How can an antibody grip a surface where acidic side chains lie among hydrophobic ones? On this bacterial RelE/ParE family toxin, from a type II toxin-antitoxin system, the site mixes glutamates with leucines and alanines on a set of strands, flanked by loops and an acidic helix. Covering nonpolar groups is generally favorable, but stripping water from a carboxylate is costly.

The target sequence is: MKIMDGQTDVSSLADLGSVAVRLLCSGDFTALATQFGYALAYDRDPAVAIREELALSLSDLGASTLGPPPDQLPSVSYFEPNDTRLFALVEQYIPTDRTGHVLLELIVSSQGADKHVVLEQISAAA

The starting antibody Fv is: VH: EVQLVESGGGLVQPGRSLRLSCTASGFPSSLKIVSWVRQAPGKGLEWVAEIDKRKSYTHTEYAESVKGRFTISRDDSKSIVYLQMNSLRTEDTALYYCTRGLKIPHDRPNSPAAIFDVWGKGTTVTVSS VL: DIQMTQSPSSVSASVGDRVTITCRASQSVDNFVNWYQQKPGKAPKLLIYAADNLESGVPSRFSGSGSGTDFTLTISSLQPEDFASYFCQQSYEYPRTFGGGTKVEME

Predicted starting complex, target first:
Amino acid sequence: MKIMDGQTDVSSLADLGSVAVRLLCSGDFTALATQFGYALAYDRDPAVAIREELALSLSDLGASTLGPPPDQLPSVSYFEPNDTRLFALVEQYIPTDRTGHVLLELIVSSQGADKHVVLEQISAAA
Amino acid sequence: EVQLVESGGGLVQPGRSLRLSCTASGFPSSLKIVSWVRQAPGKGLEWVAEIDKRKSYTHTEYAESVKGRFTISRDDSKSIVYLQMNSLRTEDTALYYCTRGLKIPHDRPNSPAAIFDVWGKGTTVTVSS
Amino acid sequence: DIQMTQSPSSVSASVGDRVTITCRASQSVDNFVNWYQQKPGKAPKLLIYAADNLESGVPSRFSGSGSGTDFTLTISSLQPEDFASYFCQQSYEYPRTFGGGTKVEME
Repeated sequence: MKIMDGQTDVSSLADLGSVAVRLLCSGDFTALATQFGYALAYDRDPAVAIREELALSLSDLGASTLGPPPDQLPSVSYFEPNDTRLFALVEQYIPTDRTGHVLLELIVSSQGADKHVVLEQISAAA
Repeated sequence: EVQLVESGGGLVQPGRSLRLSCTASGFPSSLKIVSWVRQAPGKGLEWVAEIDKRKSYTHTEYAESVKGRFTISRDDSKSIVYLQMNSLRTEDTALYYCTRGLKIPHDRPNSPAAIFDVWGKGTTVTVSS
Repeated sequence: DIQMTQSPSSVSASVGDRVTITCRASQSVDNFVNWYQQKPGKAPKLLIYAADNLESGVPSRFSGSGSGTDFTLTISSLQPEDFASYFCQQSYEYPRTFGGGTKVEME
């Protein structure tokens, strides 16, 4: 997803995180993949890859389902100026039907004058 | 079920090098956070090195005692984490564990908070003349 | 670096005893302290995370408490399988640091 320079503040990036979290929680993997892509899809269809990683993360936790989207906004962290063109990280911990969480991560990177947001990872968390 | 197996330990002289491997099974899609923790004979636990590898970036951290001598790296295609140990010293003699970390939920940006819930059986490194 | 000062270094106890182990951080670590059990010849096993969360499969006789700098692991009624070493570990900042350990041994 390409974003404009006016969309890189904490509030704007947190809102994008909230959109991604809602799509994951509702099981709309096609919409999530279409809007954000998925960095770890490789040769797989991105929507299938997202679904598979969510299933693996839930299984690792002994969980079956995600809870509803949290009321707390996603956290935003900015990278220090660097050679990697990394700009920001957006993170949200999503409750499960067990004590564990699923972590959703978006990465914001610079490519030329533009910034892009991608779904970086879905993983198990404590 | 995730399982971790360490290998590559042995007996070496001071100043030499070894490379340890940590191989994951039962969770082949990715390792998350992986740390090396060592235990000298009859001593406590010492965290040594950690890798947190993503597609877009890699984060590594080291204990001061090994910084500049040890390098942690990861081969995503084989689910293997390496610890390259150069300029080995007698005080590096220990049983070396690899362990998987999971992040603990937090609201602090860039928090390193994690649990270590899966451990290997360890591999022994002995540095002796 | 954050030092974790663990006490006592050892305790002699009998089955059925209440055992309390303390850990003090050199600065606040919020609630990011984990507790591990290690039996002789075995890898460490996670018991408690984030001060007071019991890991899955760990008996309810184990409990943790504390925040900031002072943390406690309690075994309410010691069982034969609980004779082991116990380590606290802060996960608040790098480098991650362990307490010196507490050996719980049969009287």

All structures and changes in binding here are computed, not measured. Antibody residues carry HC or LC for heavy or light chain, unmarked residues belong to the target, and numbering is sequential along each chain. Each round makes a substitution in the template, the best design so far.

What does HC P109Y do to a CDR-H3 position where proline only grazes V76 and S77? It is predicted to weaken binding, so proline stays. Tyrosine rests against S75 and V76, but that contact may not repay the loss of proline's restraint on the loop.

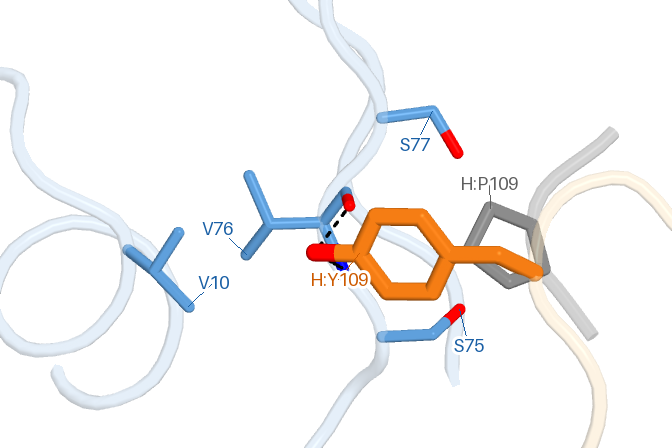
HC P109Y is shown with the old side chain gray, the new one orange, and target V10, S75, V76 and S77 blue. The close-ups each come from a single predicted structure, whose polar contacts are dashed; the description keeps to bonds found in a majority of the models.

In CDR-H1, HC K32 lies against S123, so how does HC K32R, which keeps the charge, compare? It ranks better and becomes the template. Arginine forms a salt bridge with E105 and a hydrogen bond to S123, probably because its broad guanidinium group can reach both. Elsewhere, HC P109 settles against V76 and S77, and HC N110 gains a backbone hydrogen bond to E91.

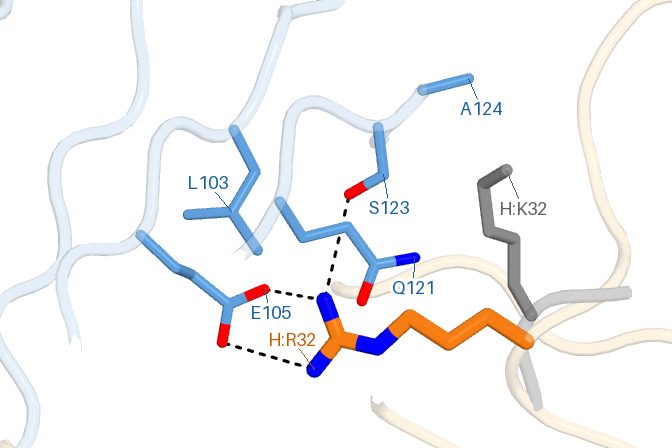
HC K32R is shown with target L103, E105, Q121 and S123.

What follows from LC N31K, at a CDR-L1 asparagine with no stable target contact? The substitution is predicted to strengthen binding and is carried forward. Lysine finds no lasting partner either, so contacts do not explain the gain, though distant attraction to the acidic site is possible.

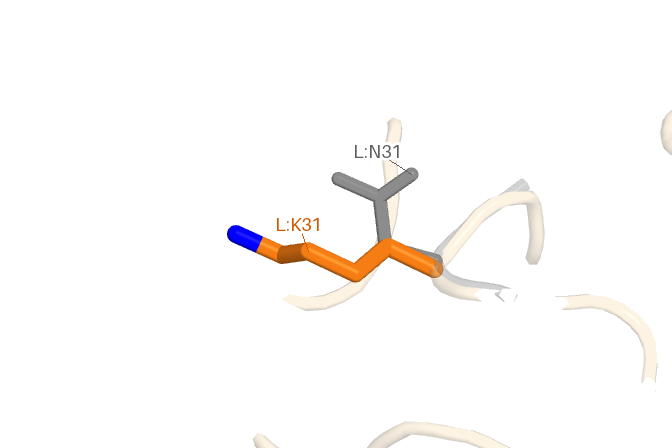
LC N31K is shown with no target residue nearby.

HC I115 in CDR-H3 touches A126, the target's terminal residue, so what happens with HC I115K? The ranking is about level, and the template stands. Lysine also touches A126, suggesting that its hydrocarbon stem can stand in for isoleucine.

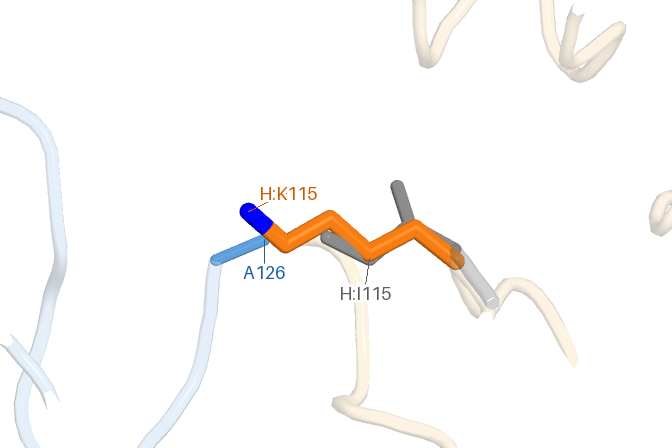
HC I115K is shown beside target A126.

Its neighbor HC F116 has no consistent contact with the target, so how does HC F116M fare? Predicted binding is essentially unchanged, and phenylalanine remains. Methionine likewise stays off the target and may serve equally well as a hydrophobic residue within the antibody.

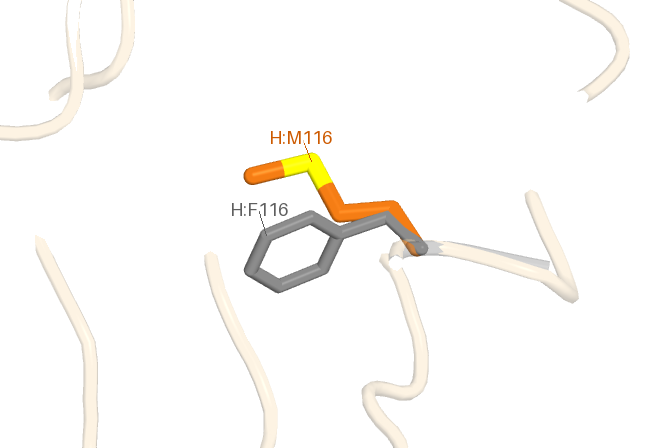
HC F116M is shown with no target residue in range.

What comes of HC S30T, which adds a methyl group to a CDR-H1 serine that brushes E53? It ranks about the same and is not kept. Threonine meets L56 on the helix, while HC S29 loses L56 and HC P28 loses S59, in what looks like an even trade.

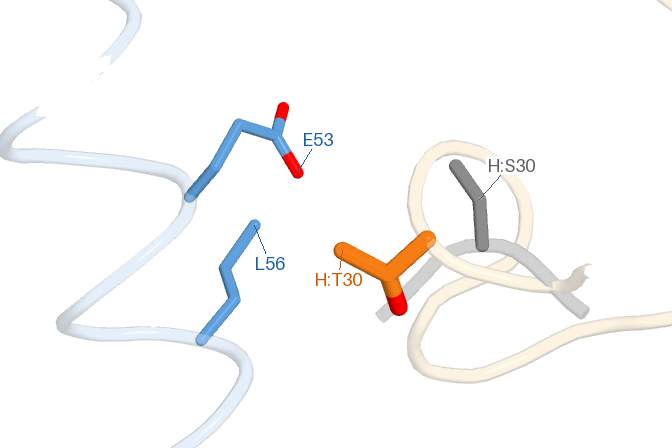
HC S30T is shown near target E53 and L56.

HC R32 now pairs with E105 and lies against Q121, so what is the effect of HC R32Q? The variant ranks far worse, and arginine stays. No reliable bound arrangement emerges, so new contacts cannot be read. Glutamine is shorter and neutral, making the lost salt bridge a likely cause.

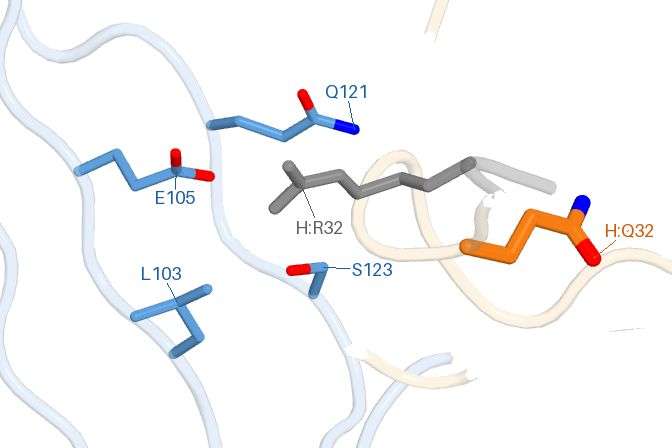
HC R32Q is laid onto the template's pose near target E105, Q121 and S123.

In the current template, HC H106 in CDR-H3 only skims Y93, so what does HC H106S bring? It is predicted to strengthen binding and joins the template. Serine's contact with Y93 is also faint, but HC R32 now presses against S123, while HC L102 loses contact with A125. The benefit may be indirect, with a smaller residue letting the loops settle differently.

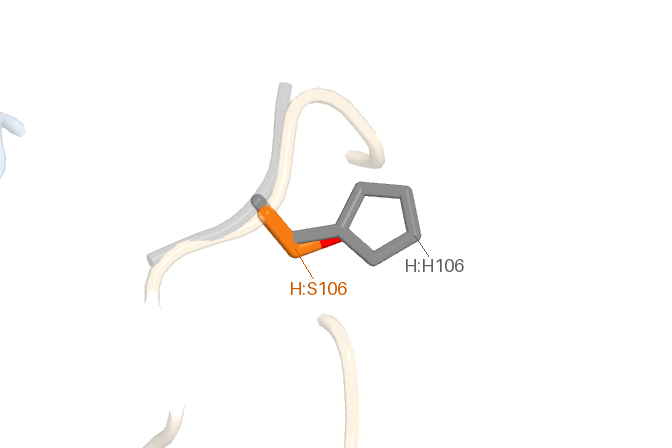
HC H106S is shown with no target residue close enough to draw.

Next along the loop, HC D107 has no regular target partner, so how does HC D107P rank? It comes out far worse and is dropped. Proline grazes S77, HC K55 gains contact with E120 and Q121, and HC K103 forms a salt bridge with E91. However, HC P105 leaves H101 and A126, and HC R32 loses its packing against S123. Proline's constrained backbone probably reshapes CDR-H3 at a cost the new contacts cannot cover.

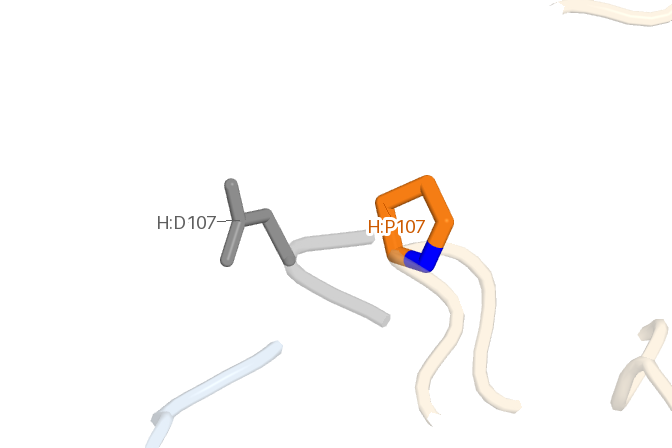
HC D107P is shown with the template laid onto the variant's pose and no target residue nearby.

What does HC I115K do on the updated template, where isoleucine still rests on A126? Again the prediction hardly moves, and isoleucine is retained. Lysine preserves the A126 contact. HC R32 loses its packing against S123, which suggests that this contact alone is not decisive.

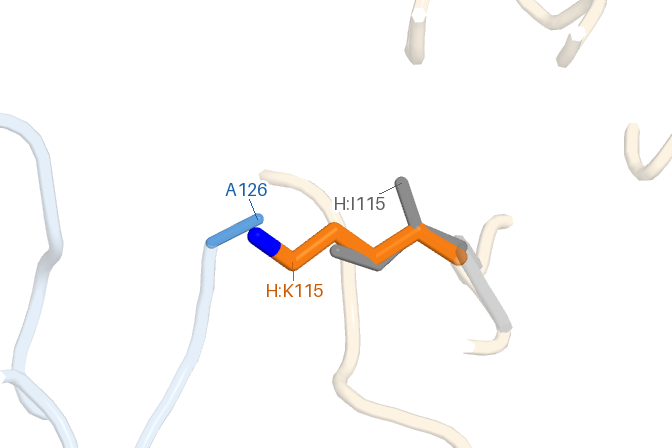
HC I115K is shown on the updated template beside target A126.

In CDR-H2, HC K53 makes only glancing contact with Q121, so what results from HC K53G? It is predicted to weaken binding greatly, and lysine is kept. The variant cannot be placed on the target with confidence, and the faint original contact does not explain so large a loss. Glycine may loosen a loop whose next residues engage E105 and E120, and the missing positive charge may also matter.

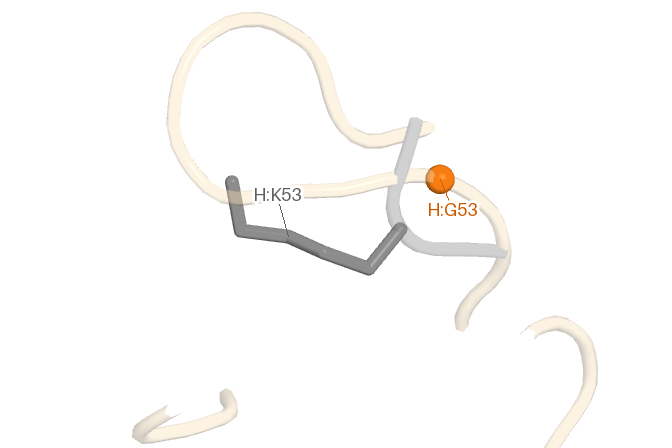
HC K53G is laid onto the template's pose, with no target residue in range.

HC S56 hydrogen-bonds to E120 through both backbone and side chain, so how is HC S56H received? The two designs rank about equally, leaving serine in place. Histidine keeps those bonds and also leans on E120, so the hydrogen bonding seems to count for more than side-chain size.

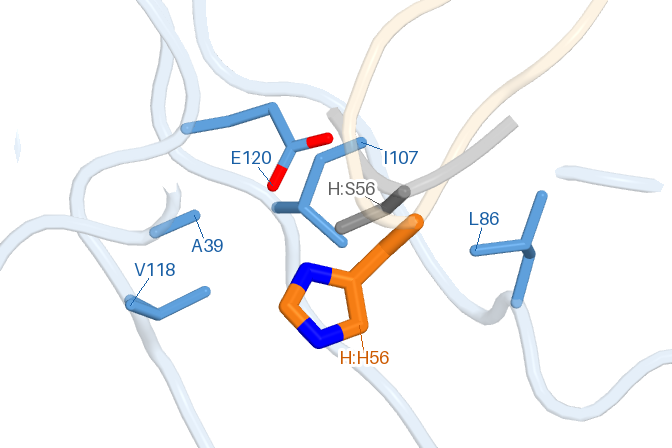
HC S56H is shown among target A39, L86, I107, V118 and E120.

HC L102 in CDR-H3 sits against A124, so what happens when HC L102N puts an amide there? Predicted binding weakens sharply, and the template keeps leucine. Asparagine scarcely reaches D60 and A124, HC S29 loses both L56 and its hydrogen bond to D60, and HC R32 no longer packs against S123. Alanine's methyl group offers an amide no hydrogen bond, and leucine's nonpolar fit probably also steadies CDR-H1.

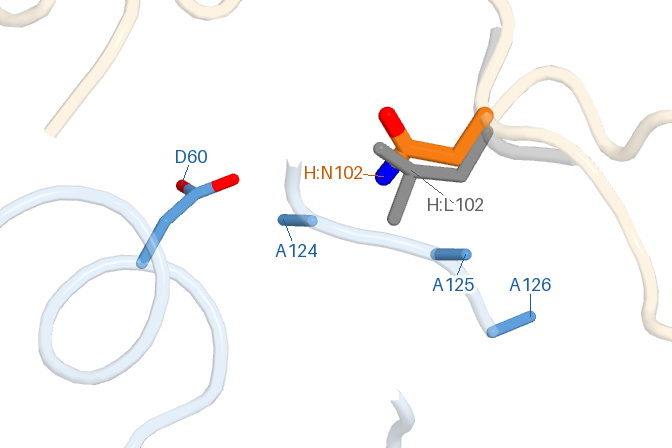
HC L102N is shown with target D60, A124, A125 and A126.

With HC R32 bridging to E105, touching Q121 and S123, and hydrogen-bonding to S123, how does HC R32Q fare in this round? Once more it ranks far worse and is set aside. The antibody is modelled in a different pose, where glutamine has no stable target contact. This supports the inference that arginine helps anchor the complex.

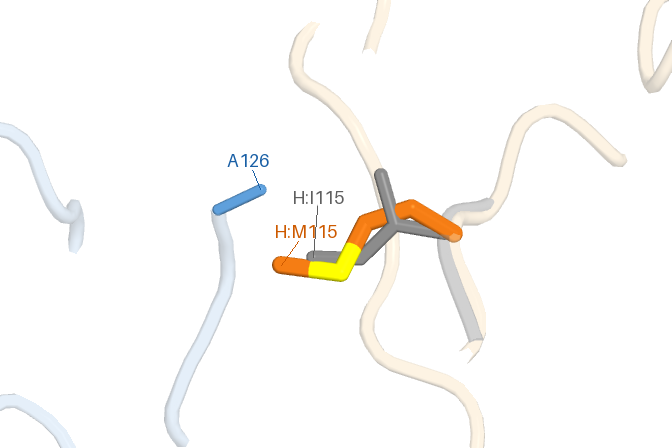
HC I115M is shown beside target A126.



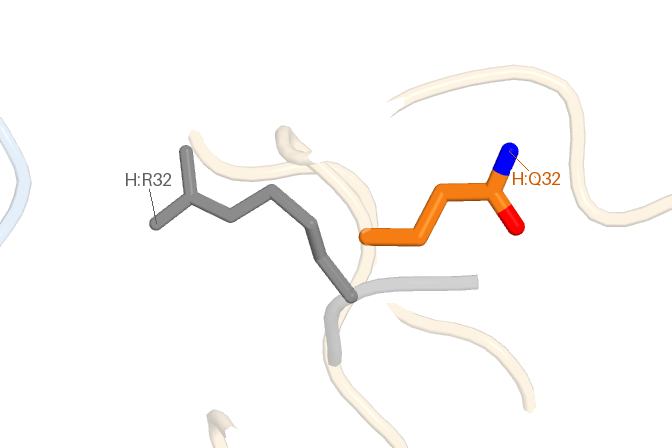
HC R32Q is shown with the template laid onto the variant's pose and no target residue nearby.

One round falls between HC L102N and that repeat of HC R32Q: what does HC I115M do where isoleucine touches A126? It ranks about the same and leaves the template unchanged. Methionine touches A126 too, so this position appears to accept various side chains with a nonpolar stretch.

What of HC R32D, which reverses the charge of the arginine engaging E105, Q121 and S123? A large weakening of binding is predicted, so arginine remains. No dependable pose is found. Aspartate is probably too short to replace arginine's contacts and would be expected to repel E105.

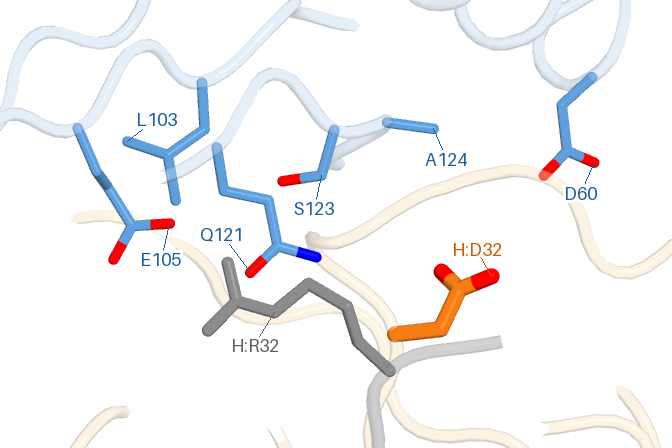
HC R32D is laid onto the template's pose near target D60, E105, Q121 and S123.

The best design overall carries HC K32R, LC N31K and HC H106S. It ranks far better than the start, and its interface is predicted with confidence.

Its sequence is: VH: EVQLVESGGGLVQPGRSLRLSCTASGFPSSLRIVSWVRQAPGKGLEWVAEIDKRKSYTHTEYAESVKGRFTISRDDSKSIVYLQMNSLRTEDTALYYCTRGLKIPSDRPNSPAAIFDVWGKGTTVTVSS VL: DIQMTQSPSSVSASVGDRVTITCRASQSVDKFVNWYQQKPGKAPKLLIYAADNLESGVPSRFSGSGSGTDFTLTISSLQPEDFASYFCQQSYEYPRTFGGGTKVEME

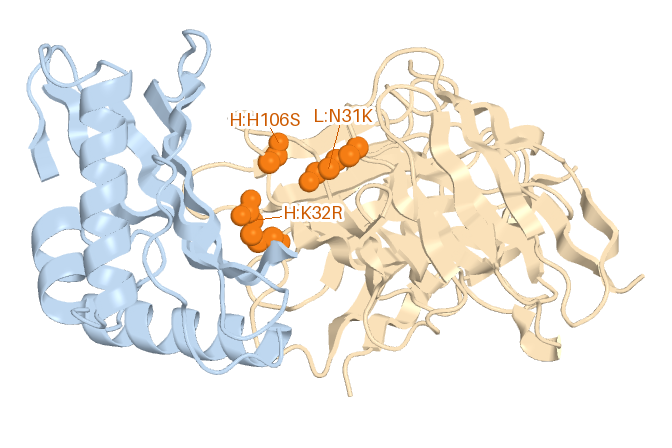
The whole final complex shows the target in pale blue, the antibody in pale orange, and side chains that differ from the start as orange spheres.

The predictions favor a binder that meets this target's carboxylates with positive charges and hydrogen bonds, mainly from the heavy chain. Arginine outranks lysine, glutamine and aspartate at HC position 32, where it shares E105 with HC R54. HC R100 and HC S29 engage D60, while HC K55 and HC S56 hydrogen-bond to E120, with histidine an acceptable replacement for HC S56. Serine at HC position 106 and lysine at LC position 31 are also favored, apparently indirectly.

Around these polar links, the modelled interface uses nonpolar contacts: HC L102 on A124, HC Y57 on F79, L86 and I107, and HC P105 on Y93, H101 and A126, although only the leucine is tested by substitution. HC K103 adds a backbone hydrogen bond to A126, and HC position 115 accepts isoleucine, methionine or lysine. The predictions argue against a neutral amide or an acid in place of HC R32, an amide in place of HC L102, and substitutions likely to disturb loop shape, such as HC K53G, HC D107P and HC P109Y, even where the original residue has little contact with the target.